# Binding an Agenet domain-containing protein

The target is an Agenet domain-containing protein from Brassicaceae.

Target sequence: MTLKQRWEEVYSSSYNEEASEVVVDVEVETEVAKLGGEVTNLRNKRADGFVWFSVLRDERQDKKIGLGSVVVERIKWEEERFGWLNKGDEVRSSIKRSERFEGGSSQWKSYKCYVLVESFELKRTDGSLVLTYEFTHVDKLKSKWV

Starting minibinder: VKRRSIELEFTPGSGDSEKALLRVMEEAFARMAKEREDMEPDEEEIVVTISGLTPEDLKKLLQ

This is the structural model for those sequences.
């Protein structure tokens, strides 16, 4: 099993001659689970000591997997302790900020905004991806001016 | 993308294997927190791998 952390680009823009600052206003999903790369329903059933993840968009065959409840609870506890904002049933959150280039009279050509994403990955013995469980920390942002 | 790779070994010992797993997960999260302080956007990814889980251990975690 694997824990990963990355900065993910959520916004980019080129130099805008009319604006004195860059405005970021985007929505992101703060909690995402995927079975073999397919997005699952986040209203997971808890049964028999497991949290069940299922893909409902596959009308022909519903894929599901149960993950031990203690493991799921530990993952969420660690993410919340690190500062992940649990909004109950709301899985989308807005990233809203205004930023100004601090280089004085220097020019810039592009702006990029990144958000911190932490993910948990499980693979089968053959190396095939079983589950990806991602948490987006919407209050942890980094900006890059080029 | 550069990766910072950390390997931790799952060692169940004679005790409760669930408690042993939770302990190594706590260590994995702590190591990730330590590594993230100076990470650059788009240049680095932090990866913590927990190894030593047998197929039998995985069957206990997954249904």
């Amino acid at each position: 099993m694997t824990l990963k952390q990355r900065w993910e680009e959520v916004y980019s823009s080129s130099y805008n001659e009319e604006a004195s600052e860059v405005v970021v206003d985007v929505e992101v999903e703060t909690e995402v689970a995927k079975l073999g790369g397919e997005v699952t329903n986040l209203r997971n059933k808890r049964a028999d000591g497991f949290v069940w993840f299922s893909v409902l968009r596959d009308e022909r065959q519903d894929k599901k997997i149960g993950l031990g409840s203690v493991v799921v609870e530990r993952i969420k506890w660690e993410e919340e302790r690190f500062g992940w904002l649990n909004k109950g049933d709301e899985v989308r959150s807005s990233i809203k900020r205004s930023e100004r280039f601090e280089g004085g009279s220097s020019q810039w050509k592009s702006y990029k905004c990144y958000v911190l994403v932490e993910s948990f990955e499980l693979k089968r013995t053959d190396g095939s991806l079983v589950l990806t469980y991602e948490f987006t920390h919407v209050d942890k942002l980094k900006s890059k001016w080029v | 993308v550069k990766r910072r790779s950390i390997e931790l070994e799952f060692t169940p010992g004679s005790g409760d294997s669930e408690k042993a797993l939770l302990r190594v997960m706590e260590e994995a999260f702590a190591r990730m927190a330590k590594e993230r302080e100076d990470m650059e956007p788009d240049e680095e990814e932090i990866v913590v791998t927990i190894s030593g889980l047998t197929p039998e251990d995985l069957k206990k975690l997954l249904q």

All structures here are computed, and every binding outcome is a prediction drawn from them, not a measurement.

## The binder's helices

If you tried L21N+L22F+V48E+L62Y in the starting binder, our first working design, what would you anticipate? A large decline in predicted binding. Originally, L21 touches target M1, L22 meets target V70 and R74, V48 pairs its backbone with target L3, and L62 rests against target I65 and L122. Polar groups at 21 and 48, or bulkier rings at 22 and 62, may disturb this arrangement, but the mutant cannot be placed reliably.

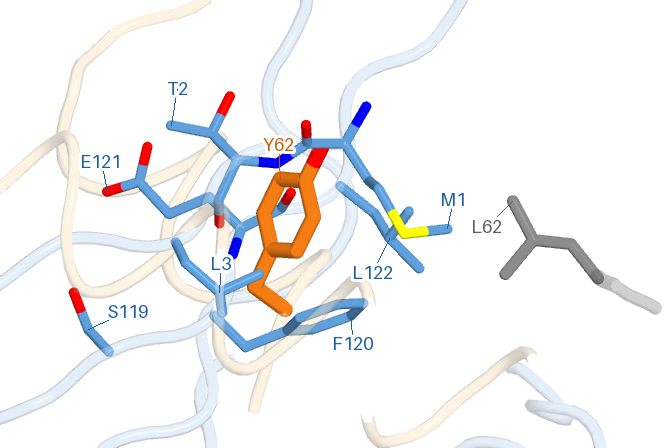
L62Y on the earlier pose near target L3, F120 and L122, with the old side chain gray, the new one orange and target residues blue. The close-ups each come from a single predicted structure, whose polar contacts are dashed; the description keeps to bonds found in a majority of the models.

True or false: compared with the working design, L62K changes binding very little. False; predicted binding deteriorates. Leucine lies against the hydrophobic target residues I65 and L122, whereas lysine finds no lasting partner, perhaps because its charge suits that patch poorly. Binder F29 gains target F120, but binder L21, I50 and L53 all lose their packing against target M1.

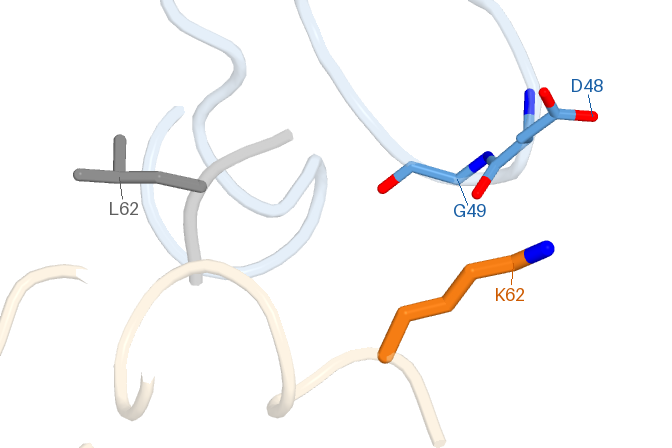
L62K with target D48 and G49, the old binder overlaid on the new pose.

Is binding increased, decreased or unchanged by E26Q+F29K+M39V+D42M? Greatly decreased in the prediction, with no dependable pose. Glutamine cannot keep E26's salt bridge to target R74, and lysine removes the ring lying against target L3 and E78. Valine shortens M39, which spans target Q5, R6 and W7, while D42 only grazes target Y114. Several losses are plausible, and none is isolated.

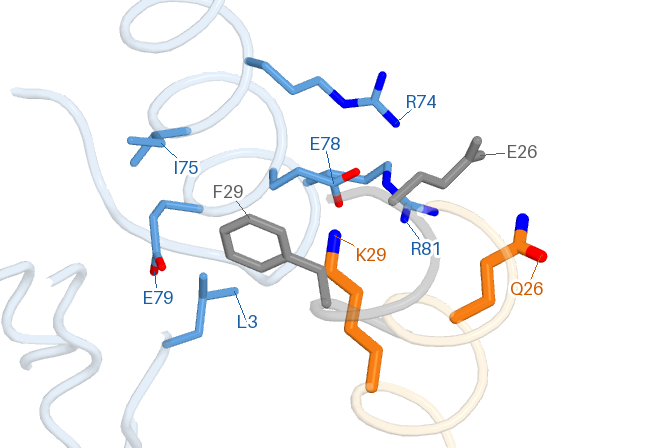
F29K and E26Q on the earlier pose, near target L3, R74 and E78.

## The second strand and its surroundings

Which binds more strongly, V47E or the working design? Neither; they look equivalent in the prediction. Valine sits against target K4. Glutamate keeps that contact, adds a salt bridge to it and reaches target T2, while binder R3 no longer lies near K4's like charge. The chemistry looks favorable, yet these contacts do not explain why no gain follows. V47 stays.

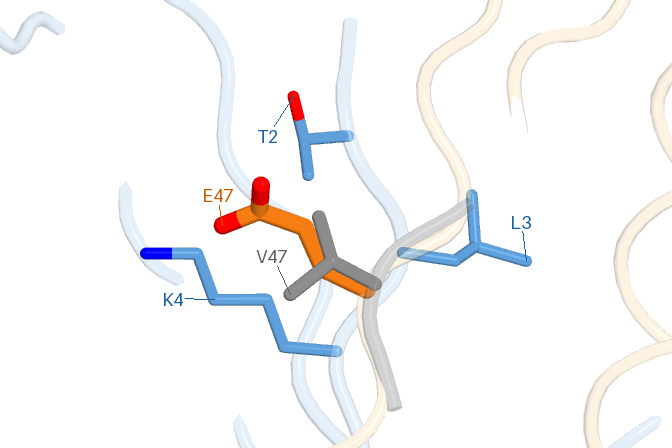
V47E beside target T2, L3 and K4.

What would you expect from R36K+E45R+K60Q? A steep decline in predicted binding, leaving no trustworthy pose. Binder R36 lies against target Q5 and F82 and forms a salt bridge with target E118. Lysine keeps the charge but lacks arginine's broad hydrogen-bonding tip. E45R puts a positive charge where the binder skims target K4 and R6, which could repel it, whereas K60 hardly meets target F50.

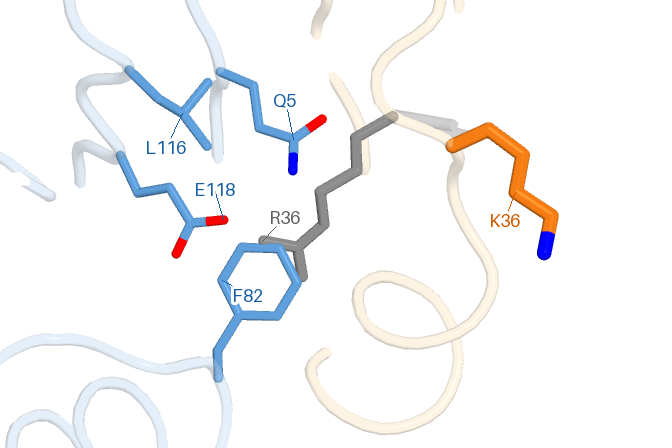
R36K among target Q5, F82, L116 and E118.

True or false: L22Y+M32D+L58Y makes little difference to binding. False; predicted binding deteriorates sharply, and the mutant has no reliable placement. Binder M32 nestles among target L3, K4, Q5 and E118, so aspartate would put a short, negative side chain beside a leucine and another acid. That is a plausible cause, though the tyrosines could also crowd L22's site at target V70 and R74, or L58's faint contact with target T125.

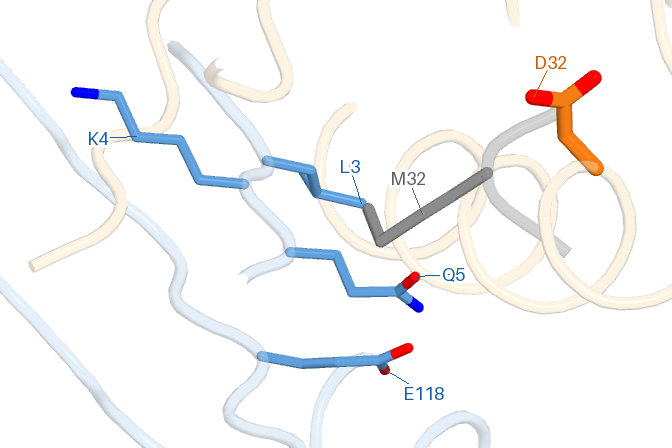
M32D on the earlier pose, among target L3, K4, Q5 and E118.

Classify the effect of L22F+I50K+L61V on binding: increased, decreased or unchanged? Decreased, the model predicts. The pose shifts, and binder F22 adds target V71 to the V70 and R74 that leucine touched. V61 meets target W52 and K64, moving its backbone bond from target G68 to K64. However, K50 loses both the packing and the backbone bond that isoleucine made with target M1, which may outweigh the additions.

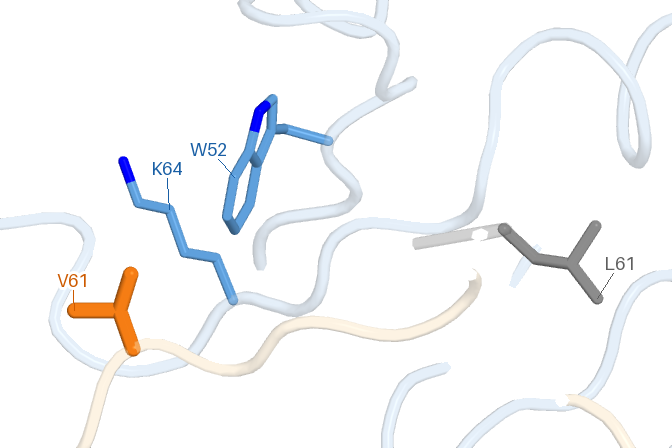
L61V with target W52 and K64, the old binder overlaid on the new pose.

Rank P41V+D42W+I46E+L58K against the working design. The working design is predicted to bind far more strongly; the mutant yields no credible pose. Binder P41 fits against target W7, Y114 and K142, and I46 touches target Q5 and pairs backbones with it. Losing proline's rigidity or charging the strand could unsettle this region. D42 and L58 have only glancing contacts, but their replacements may contribute too.

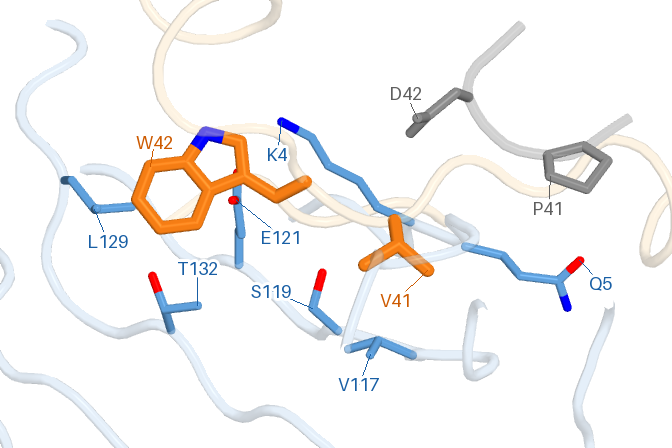
P41V and D42W on the earlier pose, with target residues including K4, Q5 and V117.

## The second helix and the tail

If you tried P55A, what would you anticipate? An improvement in predicted binding. Both proline and alanine merely brush target T125, so direct contact does not explain it. Alanine restores a backbone NH and generally suits helices, which may let the second helix settle differently. Elsewhere, binder F29 gains target I75. P55A joins the working design.

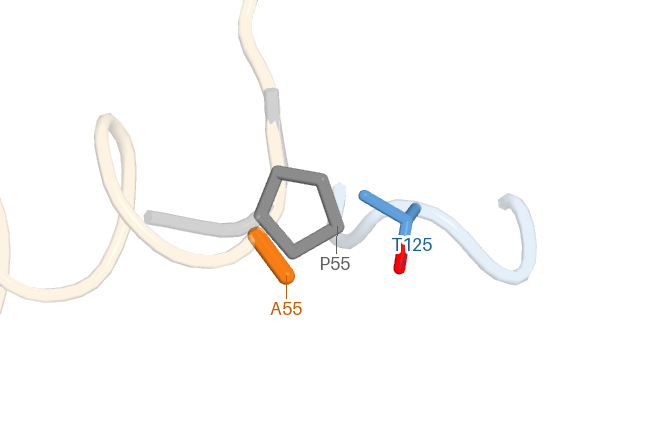
P55A beside target T125.

True or false: E45D+V47I+L58Q+Q63R leaves binding much as it is. False; predicted binding falls. Binder L58, now resting against target R124, trades that contact for a glutamine hydrogen bond to the backbone of target T125. D45 loses a faint touch on target K4, while I47 and R63 keep their predecessors' partners. Giving up the leucine may be the cost, though no mutant tests it alone.

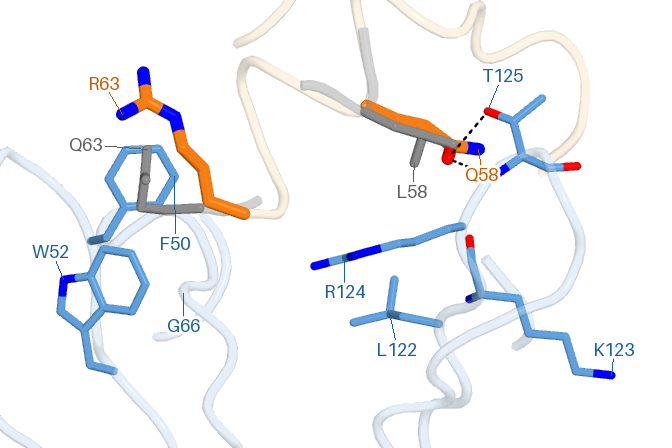
Q63R and L58Q with target F50, W52, G66, R124 and T125.

## Where the first helix meets the target

Is binding increased, decreased or unchanged by F29R+V48A+L62A? Increased, according to the prediction. Phenylalanine lay against target L3, I75 and E78. In a shifted pose, arginine forms salt bridges with target E78, E79 and E118, bonds to E78's backbone and touches target F82. This acidic cluster plausibly offsets the nearby positive charge of target R81.

Binder A48 keeps the backbone bond to target L3, and position 62 moves from target L122 and V130 to R74. Binder E18 gains a salt bridge with R74, and binder L22 moves to target W77 and R81. All three mutations are carried forward and share the credit.

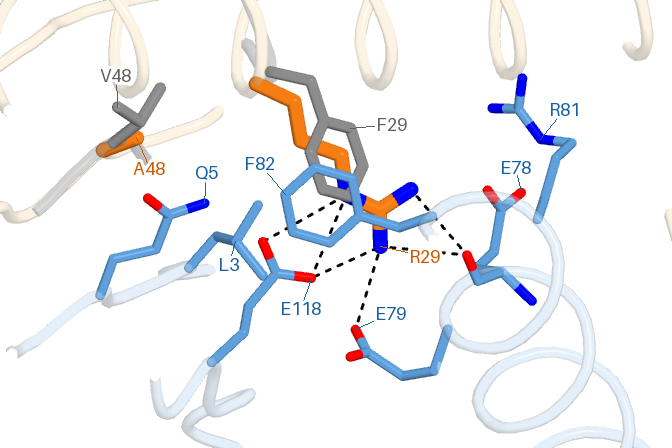
F29R and V48A with target L3, E78, E79 and E118, the old binder overlaid on the new pose.

Which binds more strongly, M25L+R29Y+A48V+K59A or the working design? The working design appears stronger in the model. Tyrosine touches target L3 and E78 and hydrogen-bonds to target E79, but cannot make arginine's salt bridges, a likely cost. As the pose shifts, position 25 moves from target F120 to M1 and R74, and position 59 from target V71 to I65. V48 keeps its backbone bond, but binder E18 loses its salt bridge.

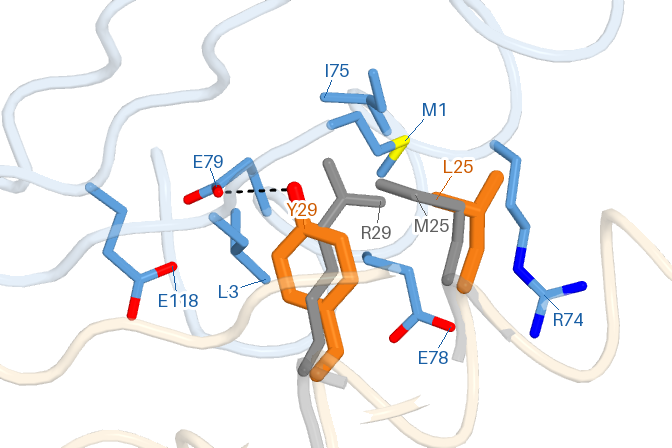
R29Y and M25L with target M1, R74, E78 and E79, the old binder overlaid on the new pose.

What would you expect from G15P+L21I+R29F+A62S? A large decline in predicted binding. Phenylalanine lies against target L3, E78 and F120 without pairing with the acids, and the pose shifts, taking binder L22 back to target V70 and R74. S62 leaves R74 for target G49 and F50, while positions 15 and 21 make little or no contact either way. Both mutants lacking R29 suggest that it supports the newer pose, although each carries other changes.

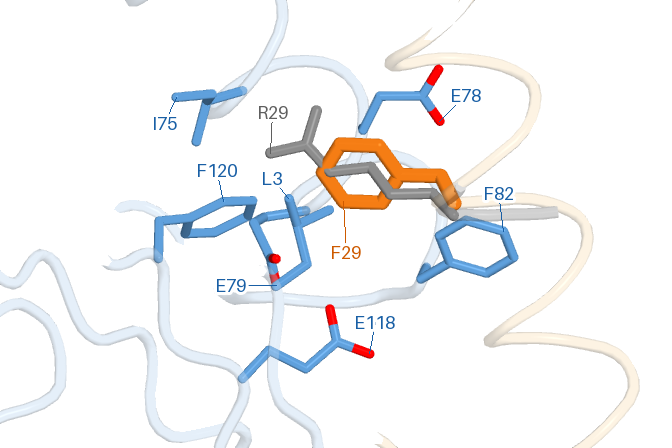
R29F with target L3, E78, E79 and F120, the old binder overlaid on the new pose.

## The loops and the second helix

True or false: A28R+A55P+K59P changes binding very little. False; predicted binding drops steeply, with no convincing pose. Binder A55 grazes target V71, and K59 rests against it. Restoring P55 reverses an earlier gain, and another proline at 59 probably distorts the same helix. A28R also adds bulk and charge where alanine just reaches target L3.

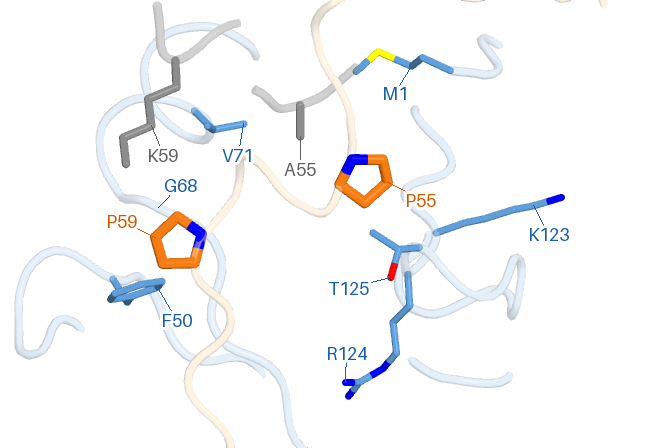
K59P and A55P on the earlier pose, near target V71, R124 and T125.

Classify the effect of K19A+E40D+D42E+A62G on binding. Increased, in the prediction. Binder E42 keeps aspartate's salt bridge to target K112 and hydrogen bond to target Y114, along with its proximity to the like-charged target E9. D40 gives up a salt bridge to target K144, G62 leaves target R74 and only skims V70, and position 19 has no steady partner. The contacts do not explain the gain. All four mutations enter the working design.

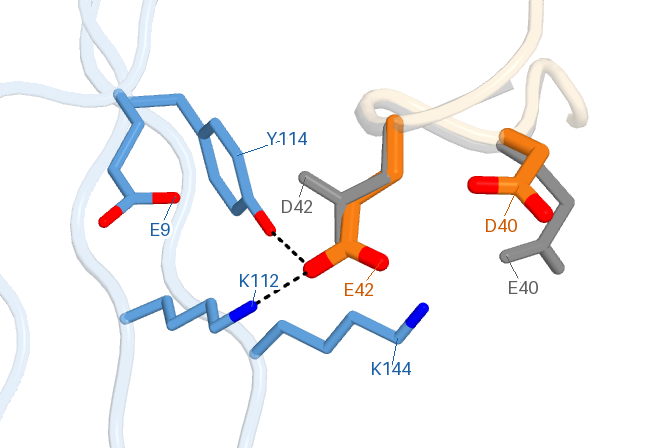
D42E and E40D with target E9, K112, Y114 and K144.

Rank E18Q+M32V+P41Y+L53W against the working design. The working design is predicted to be much stronger. Binder Q18 replaces the salt bridge to target R74 with a backbone hydrogen bond. The shorter V32 keeps target Q5 but loses L3 and K4, and W53 touches target M1 without leucine's backbone bond. Y41 keeps proline's partners and adds a hydrogen bond to target K142, apparently too little to compensate.

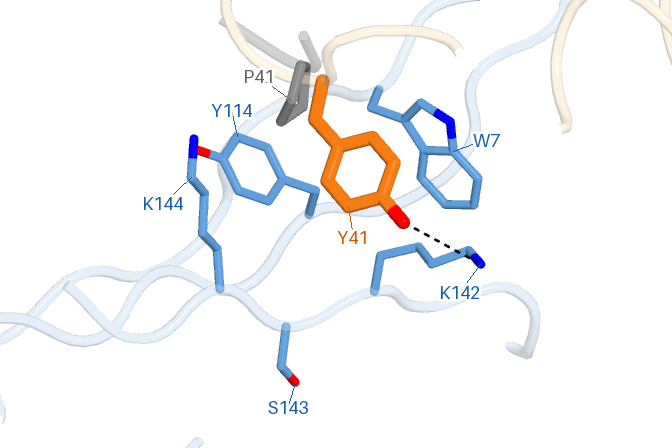
P41Y with target W7, Y114 and K142.

If you tried R36K+I46M+L53T+Q63N, what would you anticipate? A severe decline in predicted binding, with no reliable complex. Binder R36 now hydrogen-bonds to target Q5 and lies against target W7 and L116. I46 and L53 pair backbones with target Q5 and M1, respectively, and Q63 touches target V70. Lysine may replace arginine poorly, and threonine may cover M1 less well, but neither is tested alone.

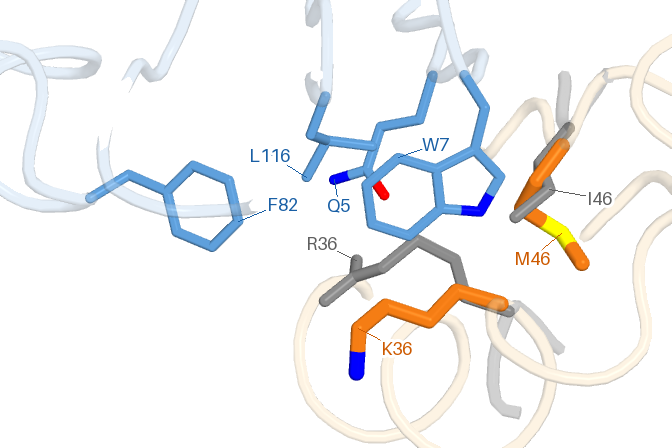
R36K and I46M on the earlier pose, near target Q5, W7 and L116.

True or false: A55K changes binding very little. True, as predicted. Alanine scarcely reaches target V71, whereas lysine touches target L122 and hydrogen-bonds to the backbone of target K123. Since the two perform alike, the earlier gain at 55 may come from removing proline. A55 stays.

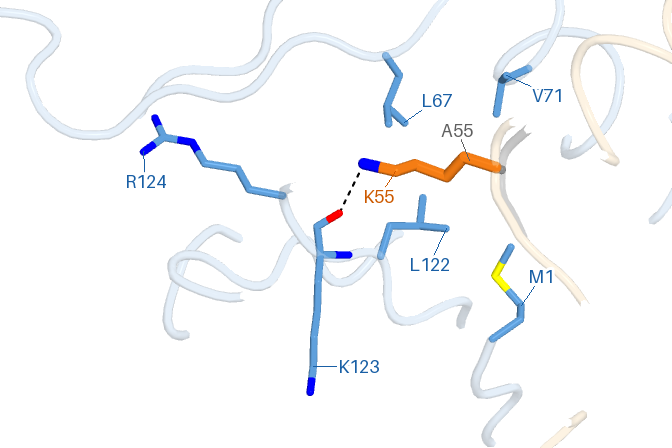
A55K with target V71, L122 and K123.

## What the target wants

The best design carries K19A+F29R+E40D+D42E+V48A+P55A+L62G. It has a confidently modelled interface and is predicted to bind far better than the starting binder.

Its sequence: VKRRSIELEFTPGSGDSEAALLRVMEEARARMAKEREDMDPEEEEIVATISGLTAEDLKKLGQ

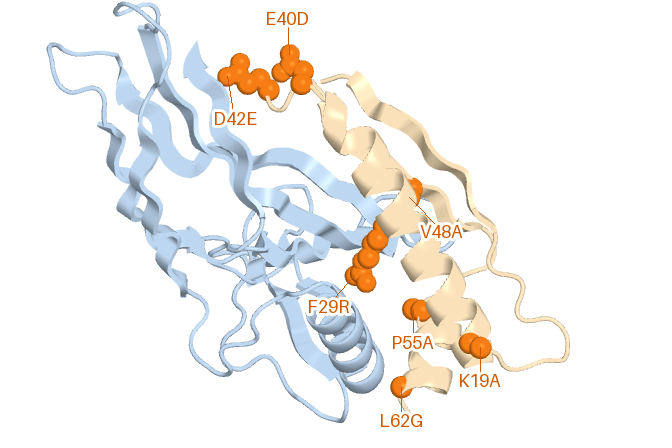
The whole final complex, with the target pale blue, the binder pale orange and side chains that differ from the start as orange spheres.

The predictions favor a binder that pairs its backbone with the target's first strand: binder I46 with Q5, A48 with L3, and I50 and L53 with M1. Hydrophobic side chains accompany this pairing, with binder M25 and M32 against target L3, L53 and L58 against target M1, and M39 and P41 against target W7.

Around that core, they favor matched charges: arginine at binder 29 for target E78, E79 and E118, and acids at binder 18, 42 and 45 for target R74, K112 and K4. Binder R36 adds a hydrogen bond to target Q5, and a small residue at 62 accompanies the best poses.

The predictions argue against proline at binder 55 and, in the starting pose, lysine at 62. Less certainly, because these changes come in groups, they disfavor shortening M32, replacing R36 or L53, charging position 50, and exchanging R29 for an aromatic ring. An added salt bridge or hydrogen bond does not by itself ensure stronger predicted binding.